Target, transcription elongation factor GreA from an unclassified Microgenomates group organism (possibly just one domain of it): MNHNVSIKLTVDGLLKLKDELQSLEEVKRPRAVDRLAQARSMGDLAENNDYIQAKEELGMMDGRISELKEIVARAEVVTTSVSSNGKVSIGSTVTVSVDGKKHEFYIVGEWEADPVNRKISHQSPLGQALIGKAVGEMVEFDAPVGKVKYKIVSVV

Starting design, a 67-residue minibinder: GNAASAFPALSGDLGIYYKNRELGLSEEEIIEKLIEFLKKYYPIYRRMSDEEIKEIILKAMEEAEKQ

The site spanned target strands carrying V96, H103, F141 and Y150, loops around P115, S124 and P144, and helical residues including R64, E67, E110 and L126. The starting binder set its first helix against P115, L126 and Y150, its second against P125, and its third beside the charged helical residues. All structures and binding effects here were computed, and none was measured in an experiment.

The first design combined Y45R and R47K in the binder's third helix and was predicted to bind far worse than the start. Y45 had rested on target P115, while R47 had formed a salt bridge with E67 despite lying near the positive R64. No reliable bound arrangement emerged, so the new contacts were unknown and neither swap could be singled out. The start remained the working design.

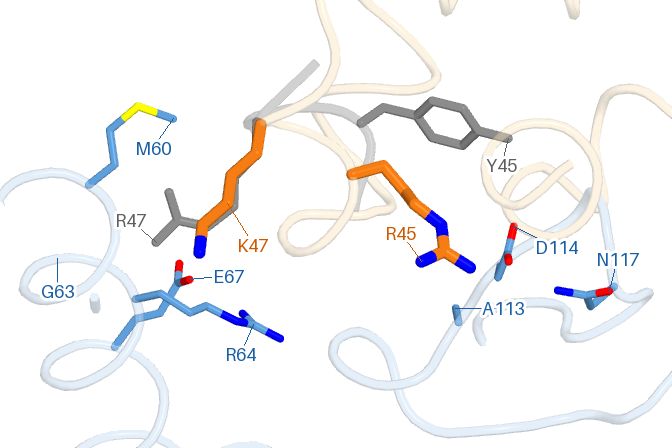
Y45R and R47K laid onto the earlier pose near target R64, E67 and D114, with old side chains gray, new ones orange and target residues blue. In every panel, a dashed line is a polar contact in that particular model; a bond that most other predictions lack is treated as absent in the text.

With R46H, predicted binding was about the same. The arginine had paired with target E110, whereas the shorter, mostly uncharged histidine made no consistent contact. That salt bridge apparently contributed little, and the swap was not kept.

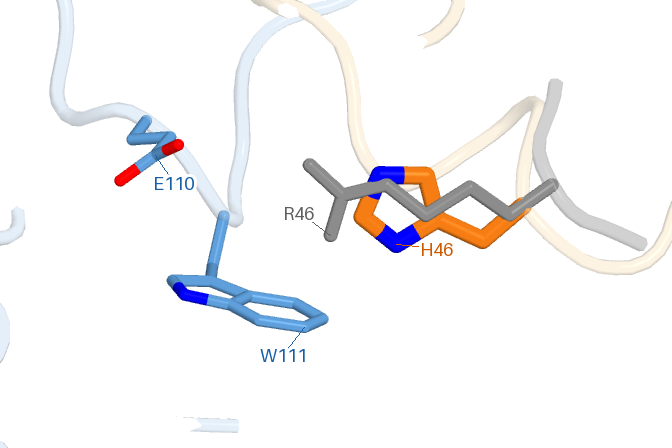
R46H near target E110 and W111.

D13Y, in the first helix, left predicted binding essentially unchanged. The aspartate had touched target L126, and the tyrosine leaned on F141 instead. Trading one hydrophobic neighbor for another brought no net benefit, so D13 stayed.

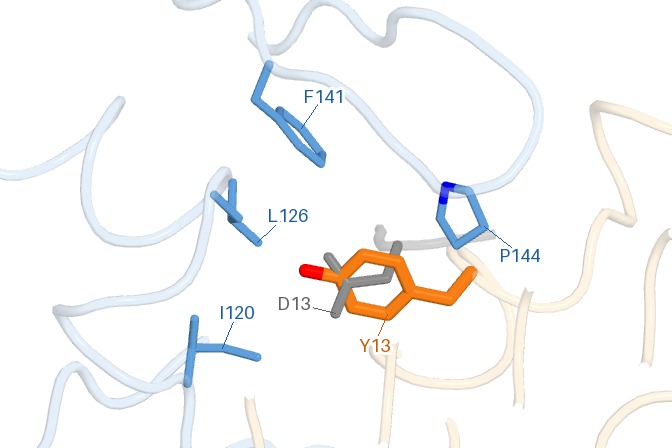
D13Y near target I120, L126 and F141, with the old binder laid onto the new pose.

A design carrying L34Y and I44K was predicted to bind better. In the second helix, L34 had made no lasting contact, but tyrosine reached target P144 and V145, a nonpolar surface suited to an aromatic ring. In the third, I44 had only grazed A113 and D114, whereas lysine lay along D114 and formed a salt bridge with it. Either change could have helped, and both entered the working design.

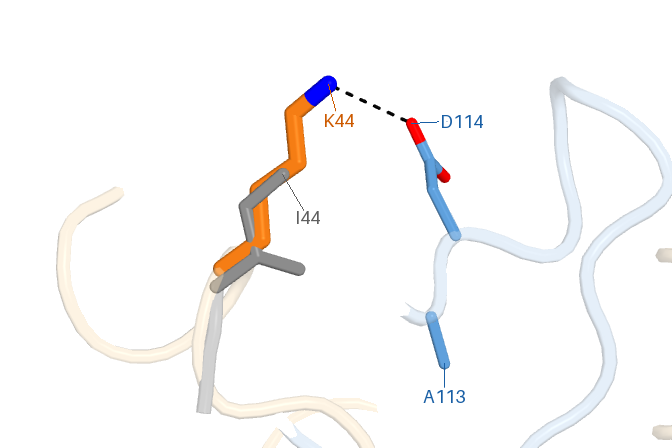
I44K beside target A113 and D114.

Y41F made no appreciable difference to predicted binding. Both rings sat against target S124 and P125, suggesting that the ring made this contact and the hydroxyl was dispensable. The working design retained tyrosine.

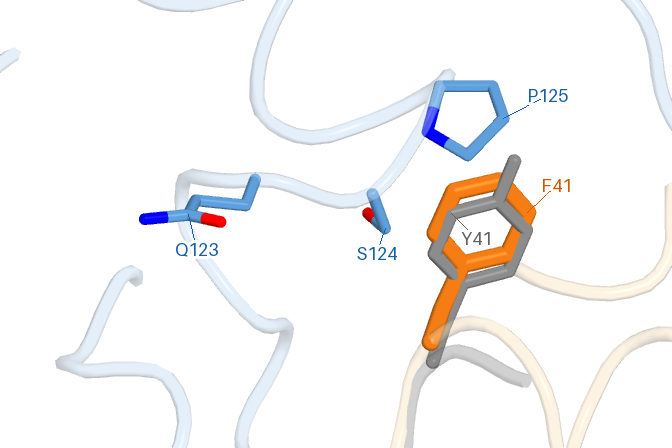
Y41F beside target Q123, S124 and P125.

Next came G12F, which was predicted to bind better. Glycine had offered only a backbone hydrogen bond to target Y150. Phenylalanine preserved that bond and spread across V96, S97, V98, K101, K102, H103 and Y150, probably covering strand surface that glycine had left bare. Although binder D13 lost touch with L126, the swap was carried forward.

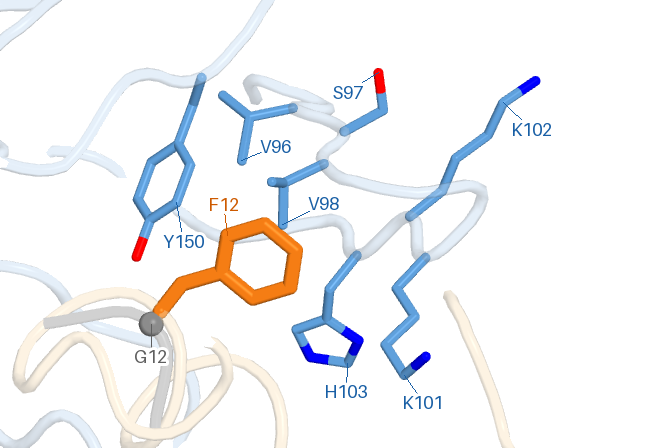
G12F among target V96, V98, K101, H103 and Y150.

The Y17R design, altered in the loop after the first helix, was predicted to bind worse and was dropped. Tyrosine had lain against target K101, which arginine scarcely reached. A ring can shelter the hydrocarbon stem of a lysine, while arginine presumably suffered from bringing one positive charge toward another.

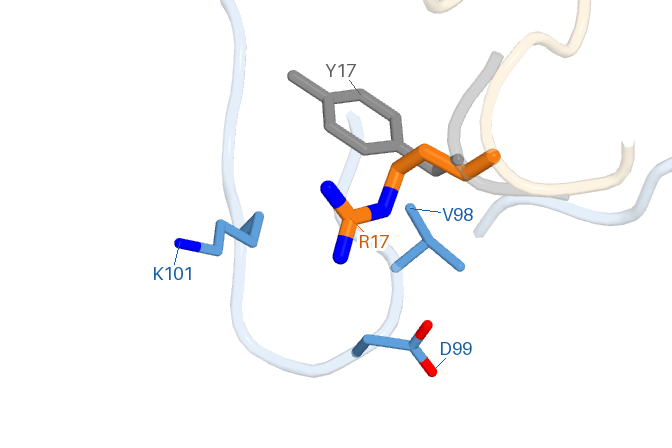
Y17R near target V98, D99 and K101.

For P8L, the prediction was worse binding. Leucine met target H103 just as proline had, but contacts vanished elsewhere: binder F12 with V96, D13 with I120, and Y18 with V98. Proline's compact, rigid ring may have helped position the first helix, and it stayed.

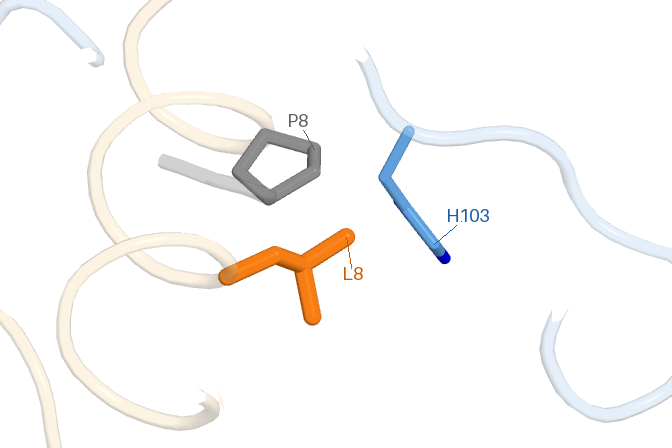
P8L beside target H103.

S5T, in the binder's N-terminal loop, was predicted to bind about as well as the working design. Serine had only brushed target H103 and R118, and threonine had no regular partner. With little at stake at this edge of the site, serine was retained.

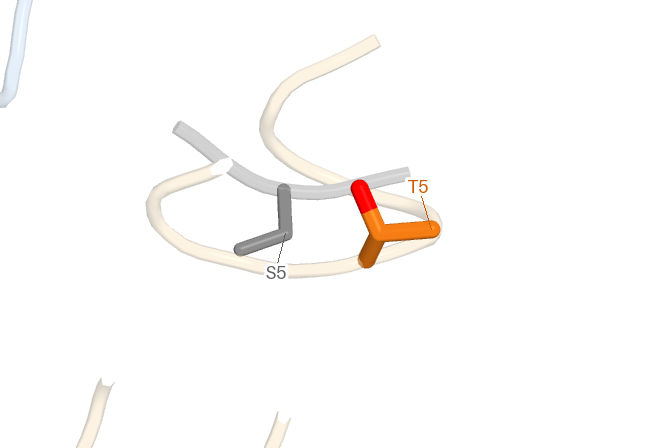
S5T with the old binder laid onto the new pose and no target residue close enough to be drawn.

Lengthening an acidic side chain with D13E gave a design predicted to bind better. Aspartate had by then been resting against target I120. Glutamate hydrogen-bonded to S124 and the backbone of L126, and also lay against L126. The charge was unchanged, so the extra methylene probably brought the carboxylate within reach of donors that neither aspartate nor tyrosine had engaged. E13 joined the working design.

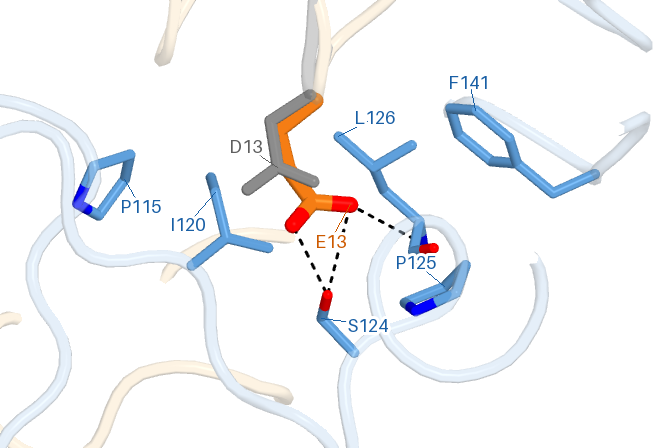
D13E near target I120, S124, P125 and L126.

The charge reversal R47E was predicted to bind worse. Arginine had lain against target R64 and formed a salt bridge with E67, while glutamate held on to neither. Although an acid might have seemed a natural partner for R64, the loss of packing and of the E67 pairing evidently outweighed any relief from repulsion. R47 stayed.

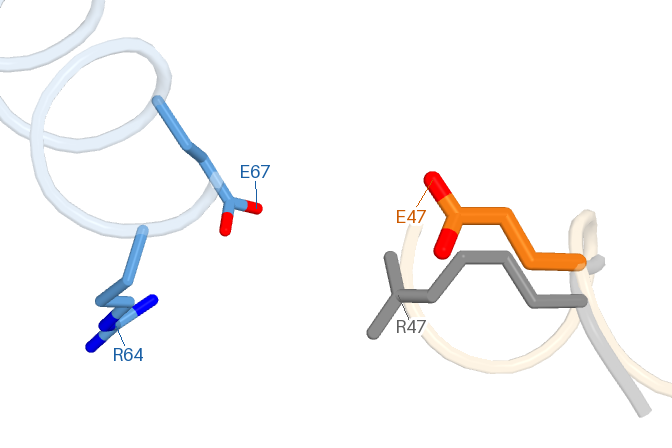
R47E near target R64 and E67.

Y42A and P43A together, where a loop led into the third helix, were predicted to bind far worse. Y42 had nestled among target A113, P115, I120, S121 and S124 and hydrogen-bonded to the S121 backbone; alanine touched only A113. A43 kept proline's contacts with E110 and W111 and added a backbone hydrogen bond to E110. Binder L38 picked up P115 and V116, but Y34 lost P144 and V145, and F12 lost S97. The missing tyrosine ring was the likelier cause, though the pair could not establish that. Neither swap was kept.

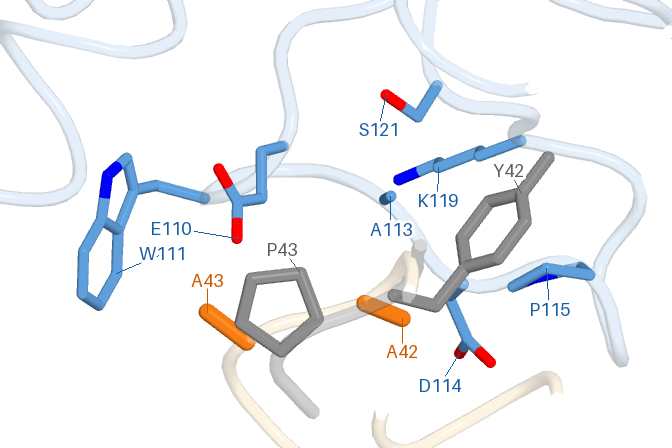
Y42A and P43A near target E110, W111, A113, P115 and S121.

After K33R in the second helix, predicted binding stayed level. Lysine had only skimmed target P144, whereas arginine lay against it and hydrogen-bonded to its backbone. The contacts did not explain the lack of benefit, and K33 remained.

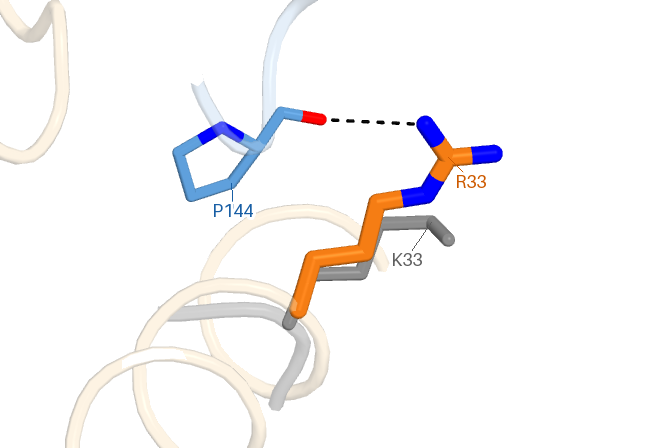
K33R beside target P144.

The A9L design was predicted to bind worse and was set aside. Alanine had fitted against target F105, P115 and R118. Leucine kept F105 and reached I120 but gave up the other partners, while binder E13 lost its hydrogen bond and packing with L126, and F12 lost S97. The larger side chain probably nudged the first helix out of its seat.

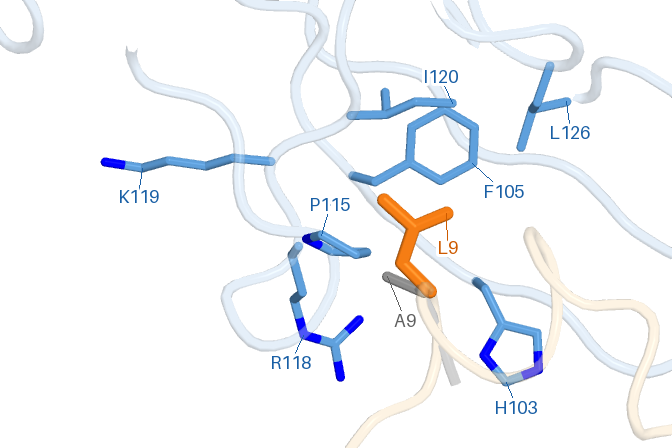
A9L among target F105, P115, R118 and I120.

Pairing S5K with I30V led to far worse predicted binding. S5 had been marginally in touch with target H103, and I30, in the second helix, had rested on V145; neither replacement made a stable contact. Binder L38 gained P115, but Y34 lost P144, F12 lost S97, and E13 lost its bond to the L126 backbone. Shortening I30 may have loosened the hold on the P144 loop, or lysine may have been unwelcome near H103 and R118. The causes could not be separated, and both swaps were discarded.

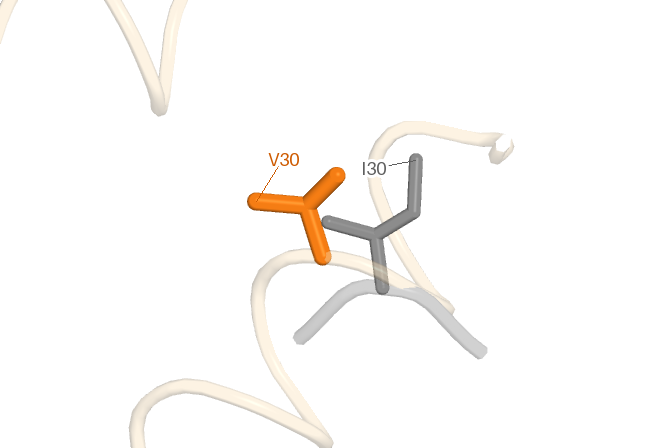
I30V with the old binder laid onto the new pose and no target residue close enough to be drawn.

With F12V, the design was predicted to bind about equally well. Valine kept target V96, H103 and Y150, including the backbone hydrogen bond, and exchanged S97 and V98 for L126. Binder Y17 moved from K101 to V98. The earlier gain over glycine therefore seemed to reflect hydrophobic filling, with no need for an aromatic ring. F12 stayed in the working design.

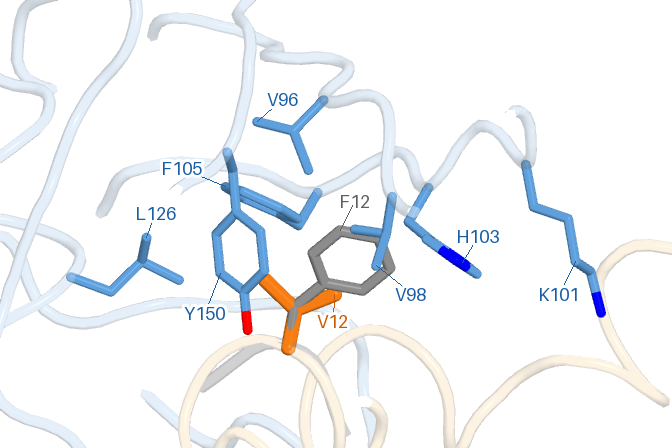
F12V among target V96, V98, H103, L126 and Y150.

The reversion Y34L was predicted to bind far worse. Tyrosine's contacts with target P144 and V145 disappeared, and leucine found no substitute. Binder F12 also lost S97, and new contacts from E13 to I120 and L38 to P115 did not compensate. Because K44 was still present, this design isolated Y34 as important, probably for its reach to that loop, while leaving the lysine's own contribution unknown. Y34 was retained.

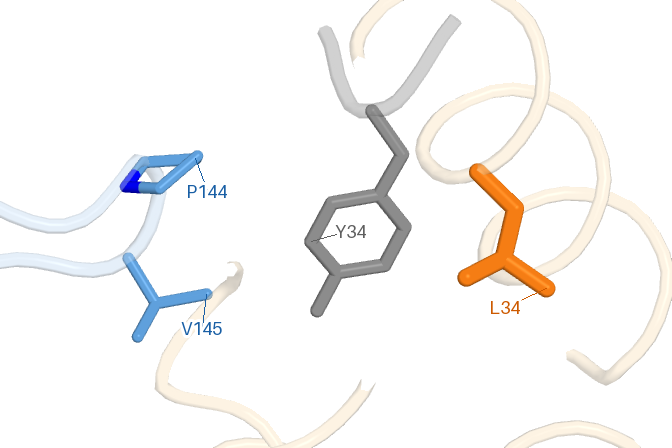
Y34L near target P144 and V145.

E13F with Y45K was predicted to bind far worse and was not adopted. E13 had hydrogen-bonded to target S124 and the L126 backbone, and Y45 had lain against D114 and P115 while hydrogen-bonding to D114. The variant had no trustworthy modelled pose. Phenylalanine could not have supplied glutamate's side-chain bonds, but tyrosine had earlier been tolerated there. That cast suspicion on the loss of Y45, although it was never changed alone.

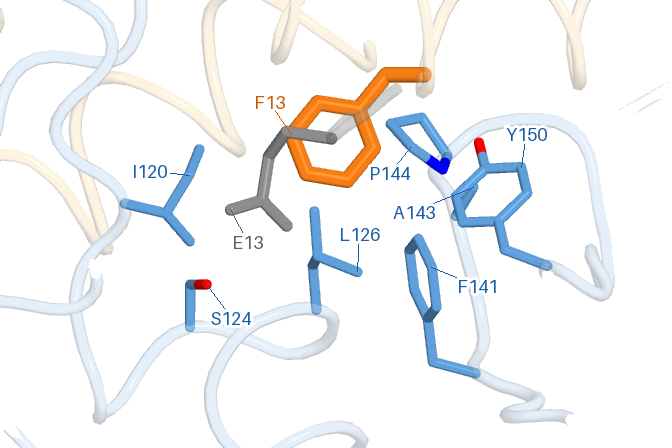
E13F laid onto the earlier pose near target S124, L126 and F141.

Y42D was predicted to bind far worse, and the working design stood. Like alanine, aspartate kept only target A113 from tyrosine's pocket and lacked the bond to S121. The binder shifted: K44 gained W111 and a hydrogen bond to the A113 backbone, while P8 lost H103, F12 lost S97, and E13 lost its bond to L126. This lone swap supported Y42 as an anchor, with a short, charged side chain apparently unable to fill its largely nonpolar pocket.

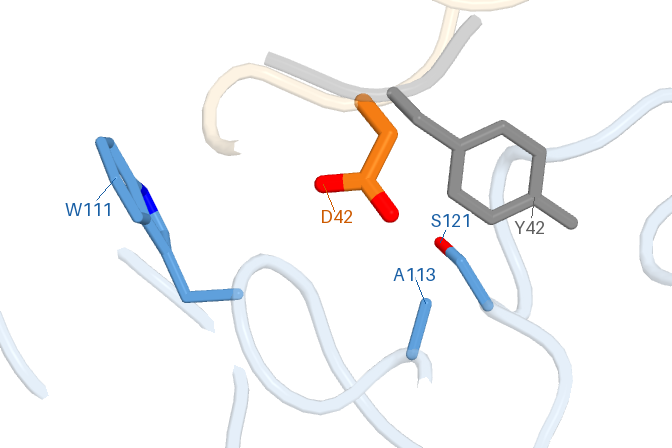
Y42D near target W111, A113 and S121, with the old binder laid onto the new pose.

The best design overall carried G12F, D13E, L34Y and I44K. It had a confidently modelled interface and was predicted to bind far better than the start.

Final design: GNAASAFPALSFELGIYYKNRELGLSEEEIIEKYIEFLKKYYPKYRRMSDEEIKEIILKAMEEAEKQ

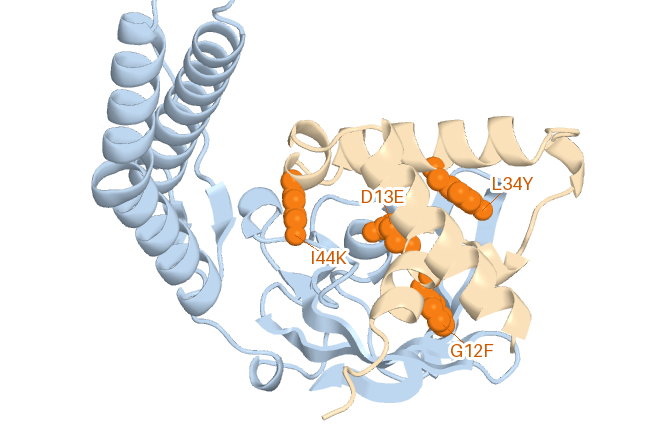
The whole final complex, with the target pale blue, the binder pale orange and side chains that differ from the start as orange spheres.

Against this target, the predictions favored tyrosine at binder position 42, filling the pocket around target P115, I120 and S121, and tyrosine at 34, reaching P144 and V145. They favored a hydrophobic side chain at 12, either phenylalanine or valine, against V96, H103 and Y150, and glutamate at 13 to bond with S124 and the L126 backbone. Supporting preferences were proline at 8, a small residue at 9, tyrosine at 17 beside K101, and arginine at 47 facing E67. Lysine at 44 and tyrosine at 45 looked well matched to D114, and isoleucine at 30 to V145, but none was tested alone. Positions 33, 41 and 46 tolerated the replacements tried, as did position 5 with threonine.

The predictions argued against shrinking the rings at 34 and 42, adding bulk at 8 or 9, or placing a positive charge at 17 or an acid at 47. Less certainly, they disfavored a basic residue at 45. An extra local contact was not enough by itself: the favored side chains complemented their patch of target while leaving the binder's main anchors seated.